# A helical minibinder against a bacterial sulfurtransferase

The starting design is a 71-residue minibinder that rests two helices against a sulfurtransferase from a Xanthomonadales bacterium.

Target sequence: MNDSLEVGNGDVLPLDEYGHLRNRDDWSPVVADRMAEQDGIELSNQHWLVIEILREYFDEFGIESPMRVLVSRLKMRGSGAWANSRALYQLFPEGPVRQGSRYGGLPIPLSCI

Starting binder: QEEEEEEEEELEEKRIFYRRMRRKYKRISKRLHRKLKNGIITEEQFKRRMRILRKYRRIIRAKERELEAAQ

In silico complex, binder last:
Amino acid sequence: MNDSLEVGNGDVLPLDEYGHLRNRDDWSPVVADRMAEQDGIELSNQHWLVIEILREYFDEFGIESPMRVLVSRLKMRGSGAWANSRALYQLFPEGPVRQGSRYGGLPIPLSCI
Amino acid sequence: QEEEEEEEEELEEKRIFYRRMRRKYKRISKRLHRKLKNGIITEEQFKRRMRILRKYRRIIRAKERELEAAQ
């Protein structure tokens, strides 16, 4: 069980028991890439947009975005062509909100505990 | 005047949202206690999950304070 994440400049960042960043302020795009790499995922522009929306929602409300809100916000950003559950699970096979929260440096969603 | 009404509606929606989240906390807490009592989760699993719930409680309380300060 890994309790830290190494980012390429020698920095080692603490993780919680679920493998999420312990401190949100440690997050950077490099963290997102490192975490996605552990899952065998290379983050595309579509992944980054989802991560951005999840981070913005958490900044605003202090809790994870529900799936329906994520879809709605993607549509508002002109991403309606892929703003649906099927496409989101293709991007994030273990769950868009679950995986996106981890890559986004957010705590594990309450819906996962 | 329209701008002020939109801001007031937005603030009220957030107040309703945080009341809903506090109720959700209670439901999750009750569920975790039941799982511990019934042996579905271990004491260690319970402690880990309760730590997460407390973290969210602190975050939500900070958001509520920000909302009150913006009024």
């Amino acid at each position: 069980m890994n309790d830290s994440l190494e980012v390429g400049n020698g920095d080692v960042l603490p993780l919680d028991e679920y493998g999420h960043l312990r401190n949100r302020d440690d997050w950077s795009p490099v963290v997102a890439d490192r975490m996605a790499e552990q899952d065998g995922i290379e983050l595309s522009n579509q992944h980054w947009l989802v991560i951005e929306i999840l981070r913005e929602y958490f900044d605003e409300f202090g809790i994870e975005s529900p799936m329906r809100v994520l879809v709605s916000r993607l549509k508002m950003r002109g991403s309606g062509a892929w703003a649906n559950s099927r496409a989101l699970y293709q991007l994030f096979p273990e769950g868009p909100v679950r995986q996106g929260s981890r890559y986004g440096g957010l705590p594990i969603p309450l819906s996962c505990i | 005047q329209e701008e002020e009404e939109e801001e007031e509606e937005e603030l009220e929606e957030k107040r309703i949202f945080y009341r809903r989240m506090r109720r959700k906390y209670k439901r999750i807490s009750k569920r975790l206690h039941r799982k511990l009592k019934n042996g579905i989760i271990t004491e260690e699993q319970f402690k880990r999950r309760m730590r997460i719930l407390r973290k969210y409680r602190r975050i939500i309380r900070a958001k509520e304070r920000e909302l009150e300060a913006a009024q």

The binder's first helix lays Lys14, Phe17, Tyr18 and Met21 over target Phe61 and Ile63. Its second helix runs from target Glu17, across a nonpolar patch that includes target Phe58, Pro107 and Leu110, to the backbone of target Asp59.

All structures and effects on binding are computed, and none has been tested experimentally. Each round alters the baseline, the best design so far. Residues belong to the binder unless identified as the target's.

## Round 1: Positions 31, 49 and 53

Changing arginine 31 to serine, arginine 49 to alanine and leucine 53 to tyrosine is predicted to be deleterious. Ser31 loses arginine's hydrogen bond to the backbone of target Ile113, plausibly for lack of reach. Ala49 still meets that residue, while Tyr53, like the leucine, only grazes the target.

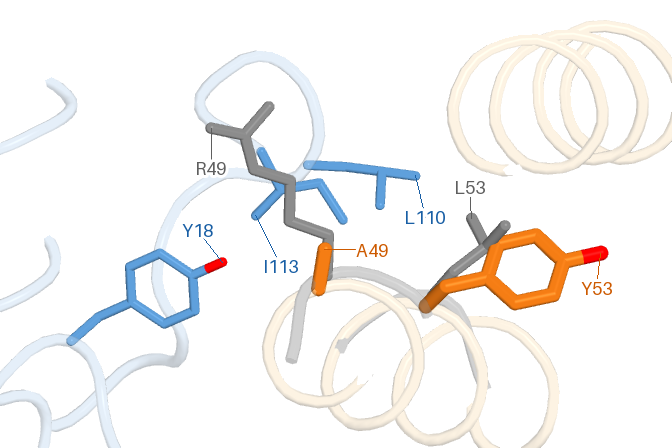
Arginine 49 to alanine and leucine 53 to tyrosine near target Tyr18, Leu110 and Ile113, with old side chains gray, new ones orange and target residues blue. The close-ups each come from a single predicted structure, whose polar contacts are dashed; the text counts only contacts that most of the models share.

## Round 2: Positions 59 and 63

With isoleucine 59 to arginine and lysine 63 to proline, predicted affinity decreases. Arg59 keeps target Phe58 but leaves target Gly62, and Pro63 gives up all of lysine's contacts, including a hydrogen bond to the backbone of target Asp59. Proline may also disturb the second helix.

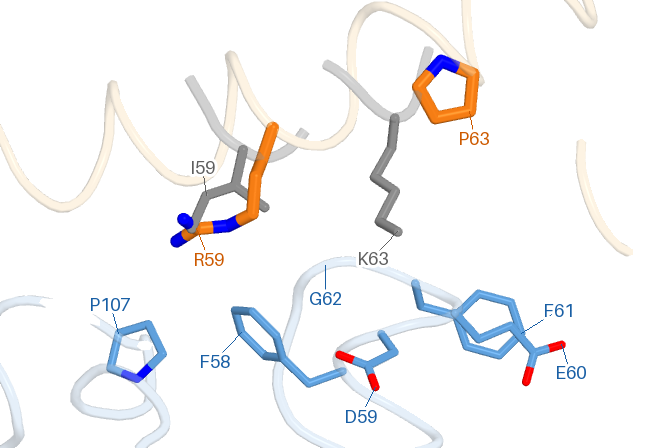
Isoleucine 59 to arginine and lysine 63 to proline beside target Phe58 through Gly62.

## Round 3: Positions 17 and 63

Phenylalanine 17 to valine, paired with lysine 63 to tyrosine, is predicted to be strongly deleterious. The smaller Val17 no longer reaches target Ile63. Tyr63 makes more contacts than lysine did, but they may not compensate for removing a positive charge near the acidic target Asp59 and Glu60.

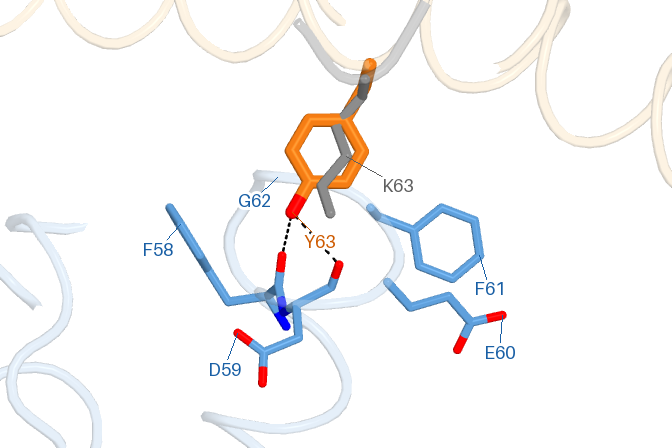
Lysine 63 to tyrosine beside target Phe58 through Gly62.

## Round 4: Positions 53, 55 and 56

The substitutions are leucine 53 to methionine, lysine 55 to asparagine and tyrosine 56 to histidine. Predicted affinity decreases sharply. His56 preserves the hydrogen bond to the backbone of target Ile108 but loses target Phe58 and Ile63, suggesting that tyrosine's packing matters too. Asn55 also drops the hydrogen bond to the backbone of target Arg22.

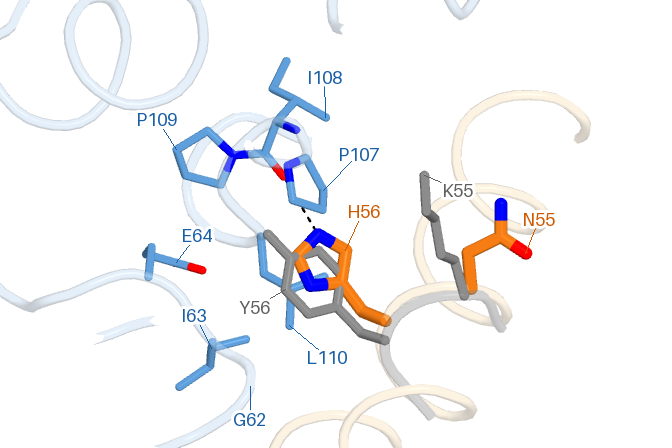
Tyrosine 56 to histidine and lysine 55 to asparagine near target Ile63, Pro107 and Ile108.

## Round 5: Positions 21, 56 and 63

A large decrease in predicted affinity follows methionine 21 to leucine, tyrosine 56 to valine and lysine 63 to histidine. Of tyrosine's partners, Val56 retains only target Leu110. Leu21 scarcely reaches target Ile63, and His63 bonds to the target backbone at Phe61 instead of Asp59. The binder shifts, perhaps because its central aromatic support is gone.

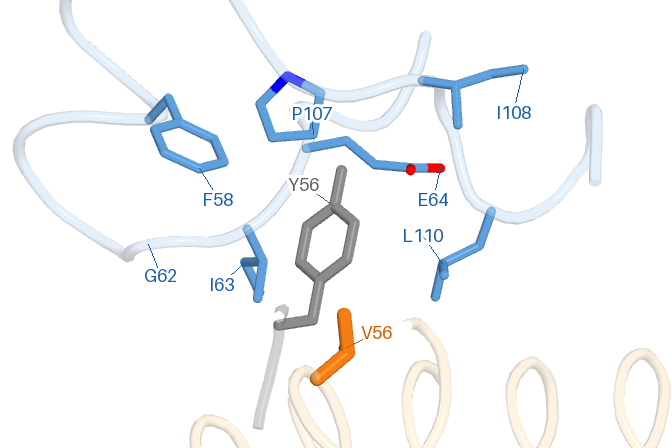
Tyrosine 56 to valine among target Phe58, Ile63, Pro107 and Leu110.

## Round 6: Positions 25, 59 and 63

Together, tyrosine 25 to valine, isoleucine 59 to threonine and lysine 63 to glycine are predicted to be deleterious. Val25 gains contact with target Leu110, but Thr59 loses target Phe58 and Gly63 makes no lasting contact. The losses on the second helix appear to outweigh the gain on the first.

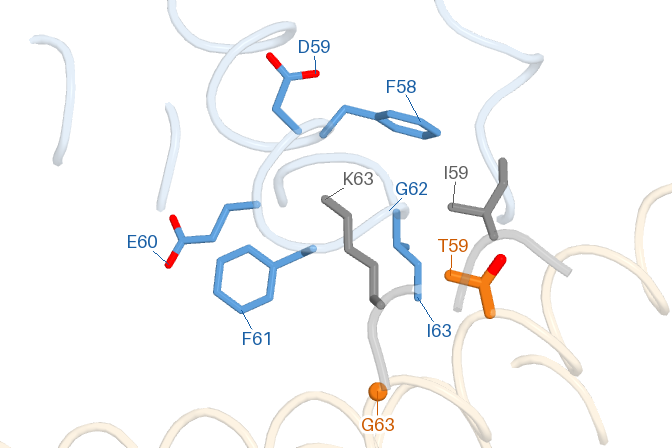
Isoleucine 59 to threonine and lysine 63 to glycine beside target Phe58 through Ile63.

## Round 7: Positions 48 and 51

Arginine 48 to glutamine with arginine 51 to glutamate is predicted to be neutral, and the baseline stays. Gln48 still lies against target Glu17. The charge reversal moves position 51's salt bridge from target Glu17 to target Arg22, while Arg49 takes over the vacated partner. This mixed-charge surface seems to accept either arrangement.

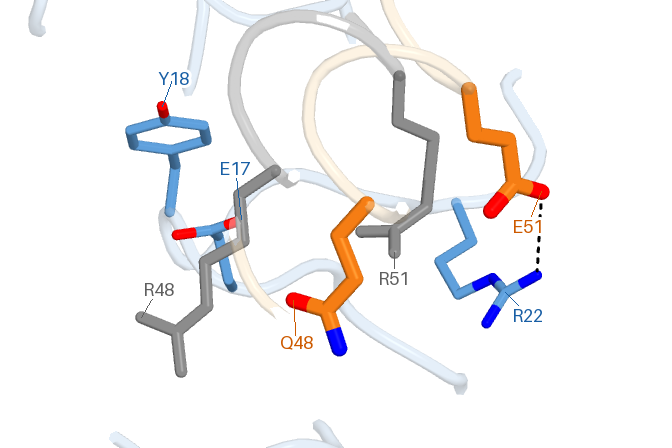
Arginine 48 to glutamine and arginine 51 to glutamate near target Glu17, Tyr18 and Arg22.

## Round 8: Positions 31 and 63

Predicted affinity decreases steeply with arginine 31 to phenylalanine and lysine 63 to phenylalanine. Neither ring can donate a hydrogen bond, so the links to the target backbone at Ile113 and Asp59 disappear. Phe63 lies along target Asp59 through Gly62, but that packing apparently cannot make up the loss.

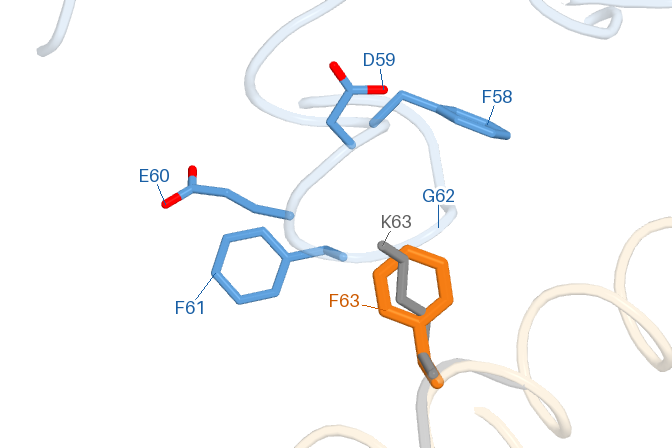
Lysine 63 to phenylalanine beside target Phe58 through Gly62.

## Round 9: Positions 17 and 31

Combining phenylalanine 17 to lysine with arginine 31 to phenylalanine is predicted to be deleterious. The binder sits differently: Lys17 pairs with target Asp25, and Phe31 meets target Gly8, Asn9 and Val30. A charge facing the nonpolar target Phe61 and Ile63 may disfavor the original placement.

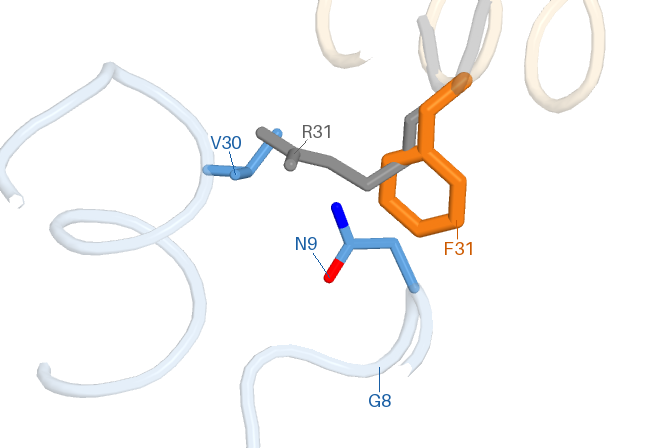
Arginine 31 to phenylalanine near target Gly8, Asn9 and Val30, with the old binder superimposed on the new pose.

## Round 10: Positions 32 and 59

After leucine 32 to glutamine and isoleucine 59 to threonine, predicted affinity decreases. The contacts do not explain this, since Gln32 still brushes target Ile113 and Thr59 still meets target Phe58 and Gly62. Both side chains become more polar, which may suit these neighbors less well.

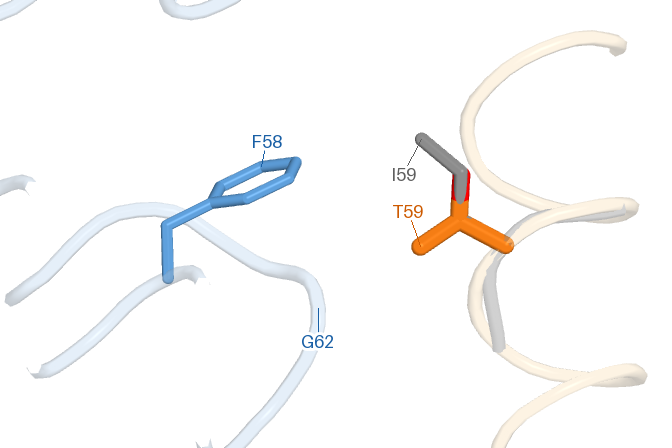
Isoleucine 59 to threonine beside target Phe58 and Gly62.

## Round 11: Positions 20, 29 and 55

This round changes arginine 20 to glycine, serine 29 to glycine and lysine 55 to arginine, and is predicted to be deleterious. Arg55 adds a hydrogen bond to the backbone of target Leu21 and contact with target Pro107. Positions 20 and 29 have no stable target partner before or after, so the cost may come from glycines loosening the first helix.

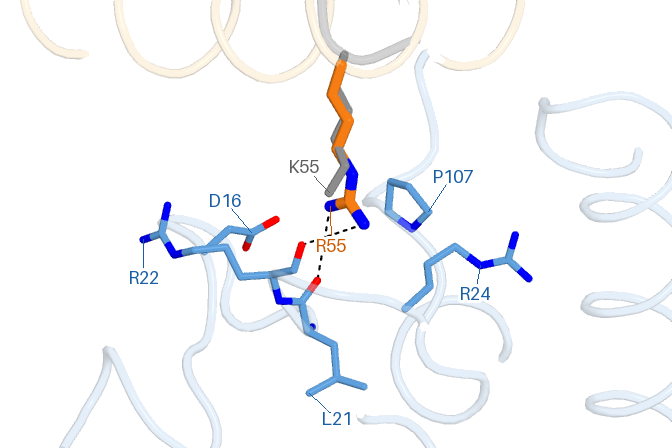
Lysine 55 to arginine near target Leu21, Arg22 and Pro107.

## Round 12: Positions 17, 25 and 32

Together, phenylalanine 17 to leucine, tyrosine 25 to isoleucine and leucine 32 to isoleucine are predicted to be beneficial, and all three enter the baseline. Leu17 keeps target Phe61 and Ile63, Ile25 gains target Leu110, and Ile32 remains peripheral. Lys63 adds a hydrogen bond to the backbone of target Glu60. A closer aliphatic fit is plausible, though no single substitution can be credited.

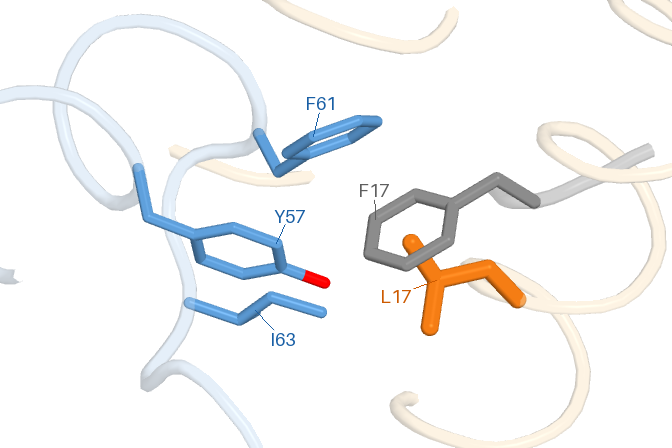
Phenylalanine 17 to leucine near target Tyr57, Phe61 and Ile63.

## Round 13: Positions 25 and 59

With isoleucine 25 to arginine and isoleucine 59 to methionine, predicted affinity decreases greatly. Arg25 surrenders the contact with target Leu110. Met59 trades target Gly62 for target Pro107, and neighboring Tyr56 loses target Phe58. The longer, flexible methionine may fit this site less snugly than isoleucine.

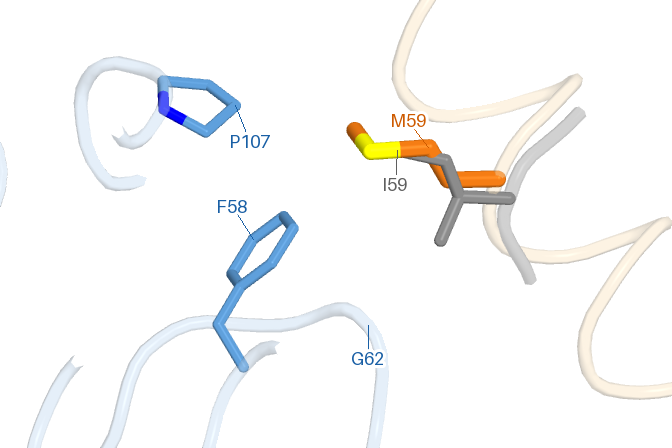
Isoleucine 59 to methionine among target Phe58, Gly62 and Pro107.

## Round 14: Positions 18 and 59

Tyrosine 18 to phenylalanine, alongside isoleucine 59 to methionine, is predicted to be strongly deleterious. In the baseline, the binder's Tyr18 hydrogen-bonds to the backbone of target Phe61; without the hydroxyl, only packing remains. Met59 again loses target Gly62, and Lys63 loses its bond to target Glu60. Either substitution could be responsible.

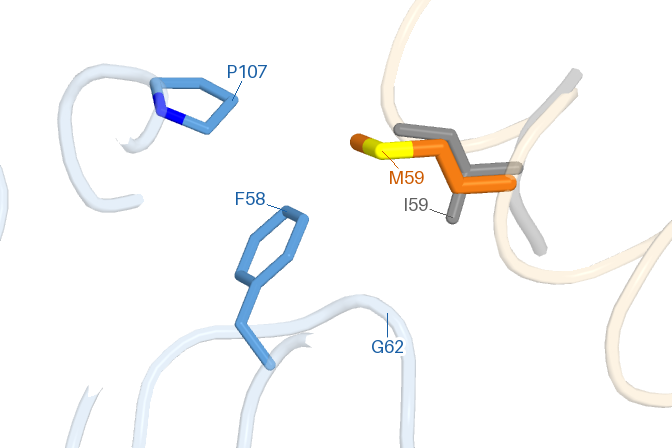
Isoleucine 59 to methionine beside target Phe58, Gly62 and Pro107.

## Round 15: Positions 14 and 31

Changing lysine 14 to tyrosine and arginine 31 to tyrosine decreases predicted affinity sharply. Tyr14 maintains contact with target Phe61, whereas Tyr31 loses the hydrogen bond to target Ile113. Removing two positive charges may also weaken attraction to a largely acidic target.

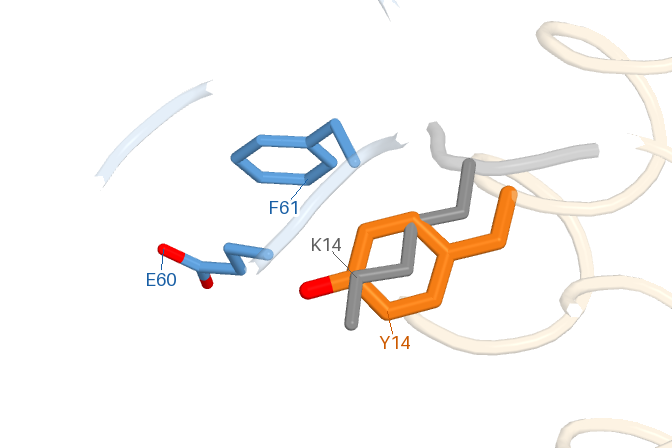
Lysine 14 to tyrosine beside target Glu60 and Phe61.

## Round 16: Positions 17, 56 and 59

Leucine 17 to phenylalanine, tyrosine 56 to tryptophan and isoleucine 59 to valine are jointly predicted to be highly deleterious. The variant cannot be placed reliably, so its contacts are unknown. Phe17 was accommodated in the starting design, which casts suspicion on the bulkier Trp56 or smaller Val59, both replacing partners of target Phe58.

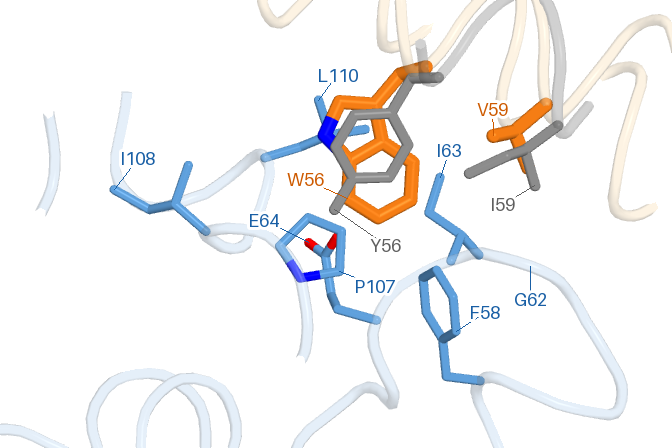
Tyrosine 56 to tryptophan and isoleucine 59 to valine with target Phe58, Gly62, Pro107 and Leu110.

## Round 17: Positions 49, 56 and 63

The substitutions are arginine 49 to isoleucine, tyrosine 56 to phenylalanine and lysine 63 to tyrosine. Predicted affinity decreases greatly, and the binder's placement is again uncertain. In the baseline, these positions make polar links to target Glu17, Tyr18, Ile108, Asp59 and Glu60. Disrupting several at once could leave the second helix poorly anchored.

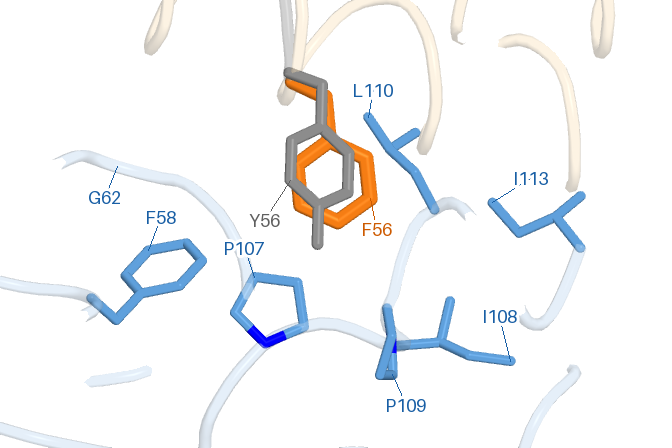
Tyrosine 56 to phenylalanine near target Phe58, Pro107 and Ile108, with the variant superimposed on the baseline pose.

## Round 18: Positions 24 and 60

With lysine 24 to arginine and isoleucine 60 to phenylalanine, predicted affinity increases, and both join the baseline. Arg24 keeps target Leu110 and adds a salt bridge to target Glu64. Phe60 reaches target Ile63 and Leu110, where isoleucine had no lasting contact. Leu17 and Ile25 respectively relinquish those two partners, but the exchange appears favorable overall.

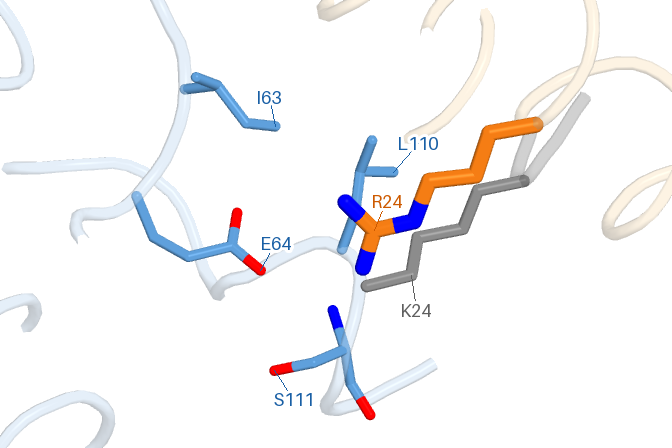
Lysine 24 to arginine near target Ile63, Glu64 and Leu110.

## Round 19: Positions 17 and 48

Leucine 17 to isoleucine with arginine 48 to histidine is predicted to be deleterious. The two positions keep their respective partners, target Phe61 and Glu17. Elsewhere, the binder's Tyr18 loses its hydrogen bond and Phe60 leaves target Leu110. These indirect losses, or less positive charge beside target Glu17, may account for the result.

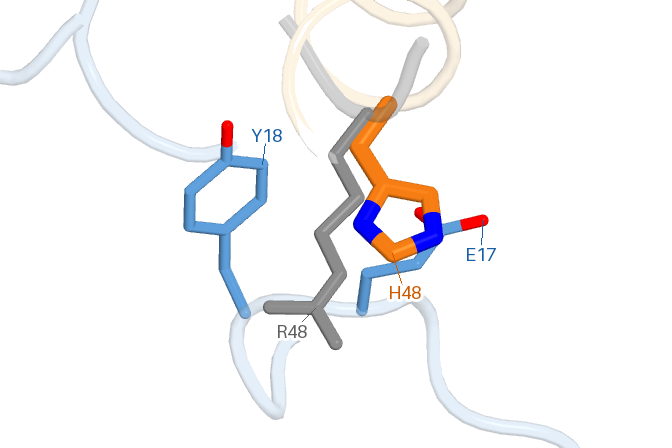
Arginine 48 to histidine beside target Glu17 and Tyr18.

## The resulting design

The best design is the baseline from round 18, with a predicted affinity far above that of the start and a confidently modeled interface. It carries Leu17, Ile25 and Ile32 from round 12, plus Arg24 and Phe60.

Final binder: QEEEEEEEEELEEKRILYRRMRRRIKRISKRIHRKLKNGIITEEQFKRRMRILRKYRRIFRAKERELEAAQ

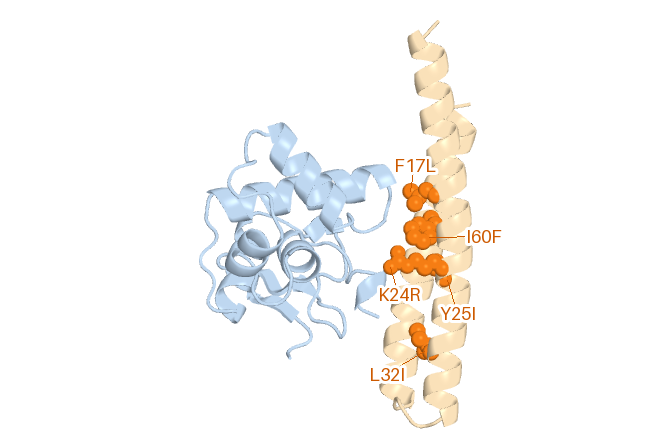
The final complex, with the target pale blue, the binder pale orange and side chains that differ from the start as orange spheres.

## What the target wants from a binder

Because substitutions always came in groups, preferences at single positions are inferences. The predictions favor a nonpolar center over target Phe58, Phe61, Ile63, Pro107 and Leu110. Tyr56 supplies both an aromatic ring and a hydrogen bond, Ile59 supplies branched aliphatic bulk, and Phe60 extends the coverage. Leu17, Met21 and Ile28 add nonpolar packing from the first helix, while Ile52 covers target Tyr18, Ile108 and Ile113.

Around this center, the predictions favor side chains that donate hydrogen bonds to the target backbone: the binder's Tyr18 and the long, positive Arg31, Lys55 and Lys63. Arg24 complements target Glu64, whereas positions 48 and 51 allow some rearrangement of charge.

They disfavor every tested variant that replaces Arg31, Tyr56, Ile59 or Lys63. They also argue against introducing glycine or proline into the helices, and against trading a charged hydrogen-bond donor for an aromatic ring, even when the ring touches more of the target.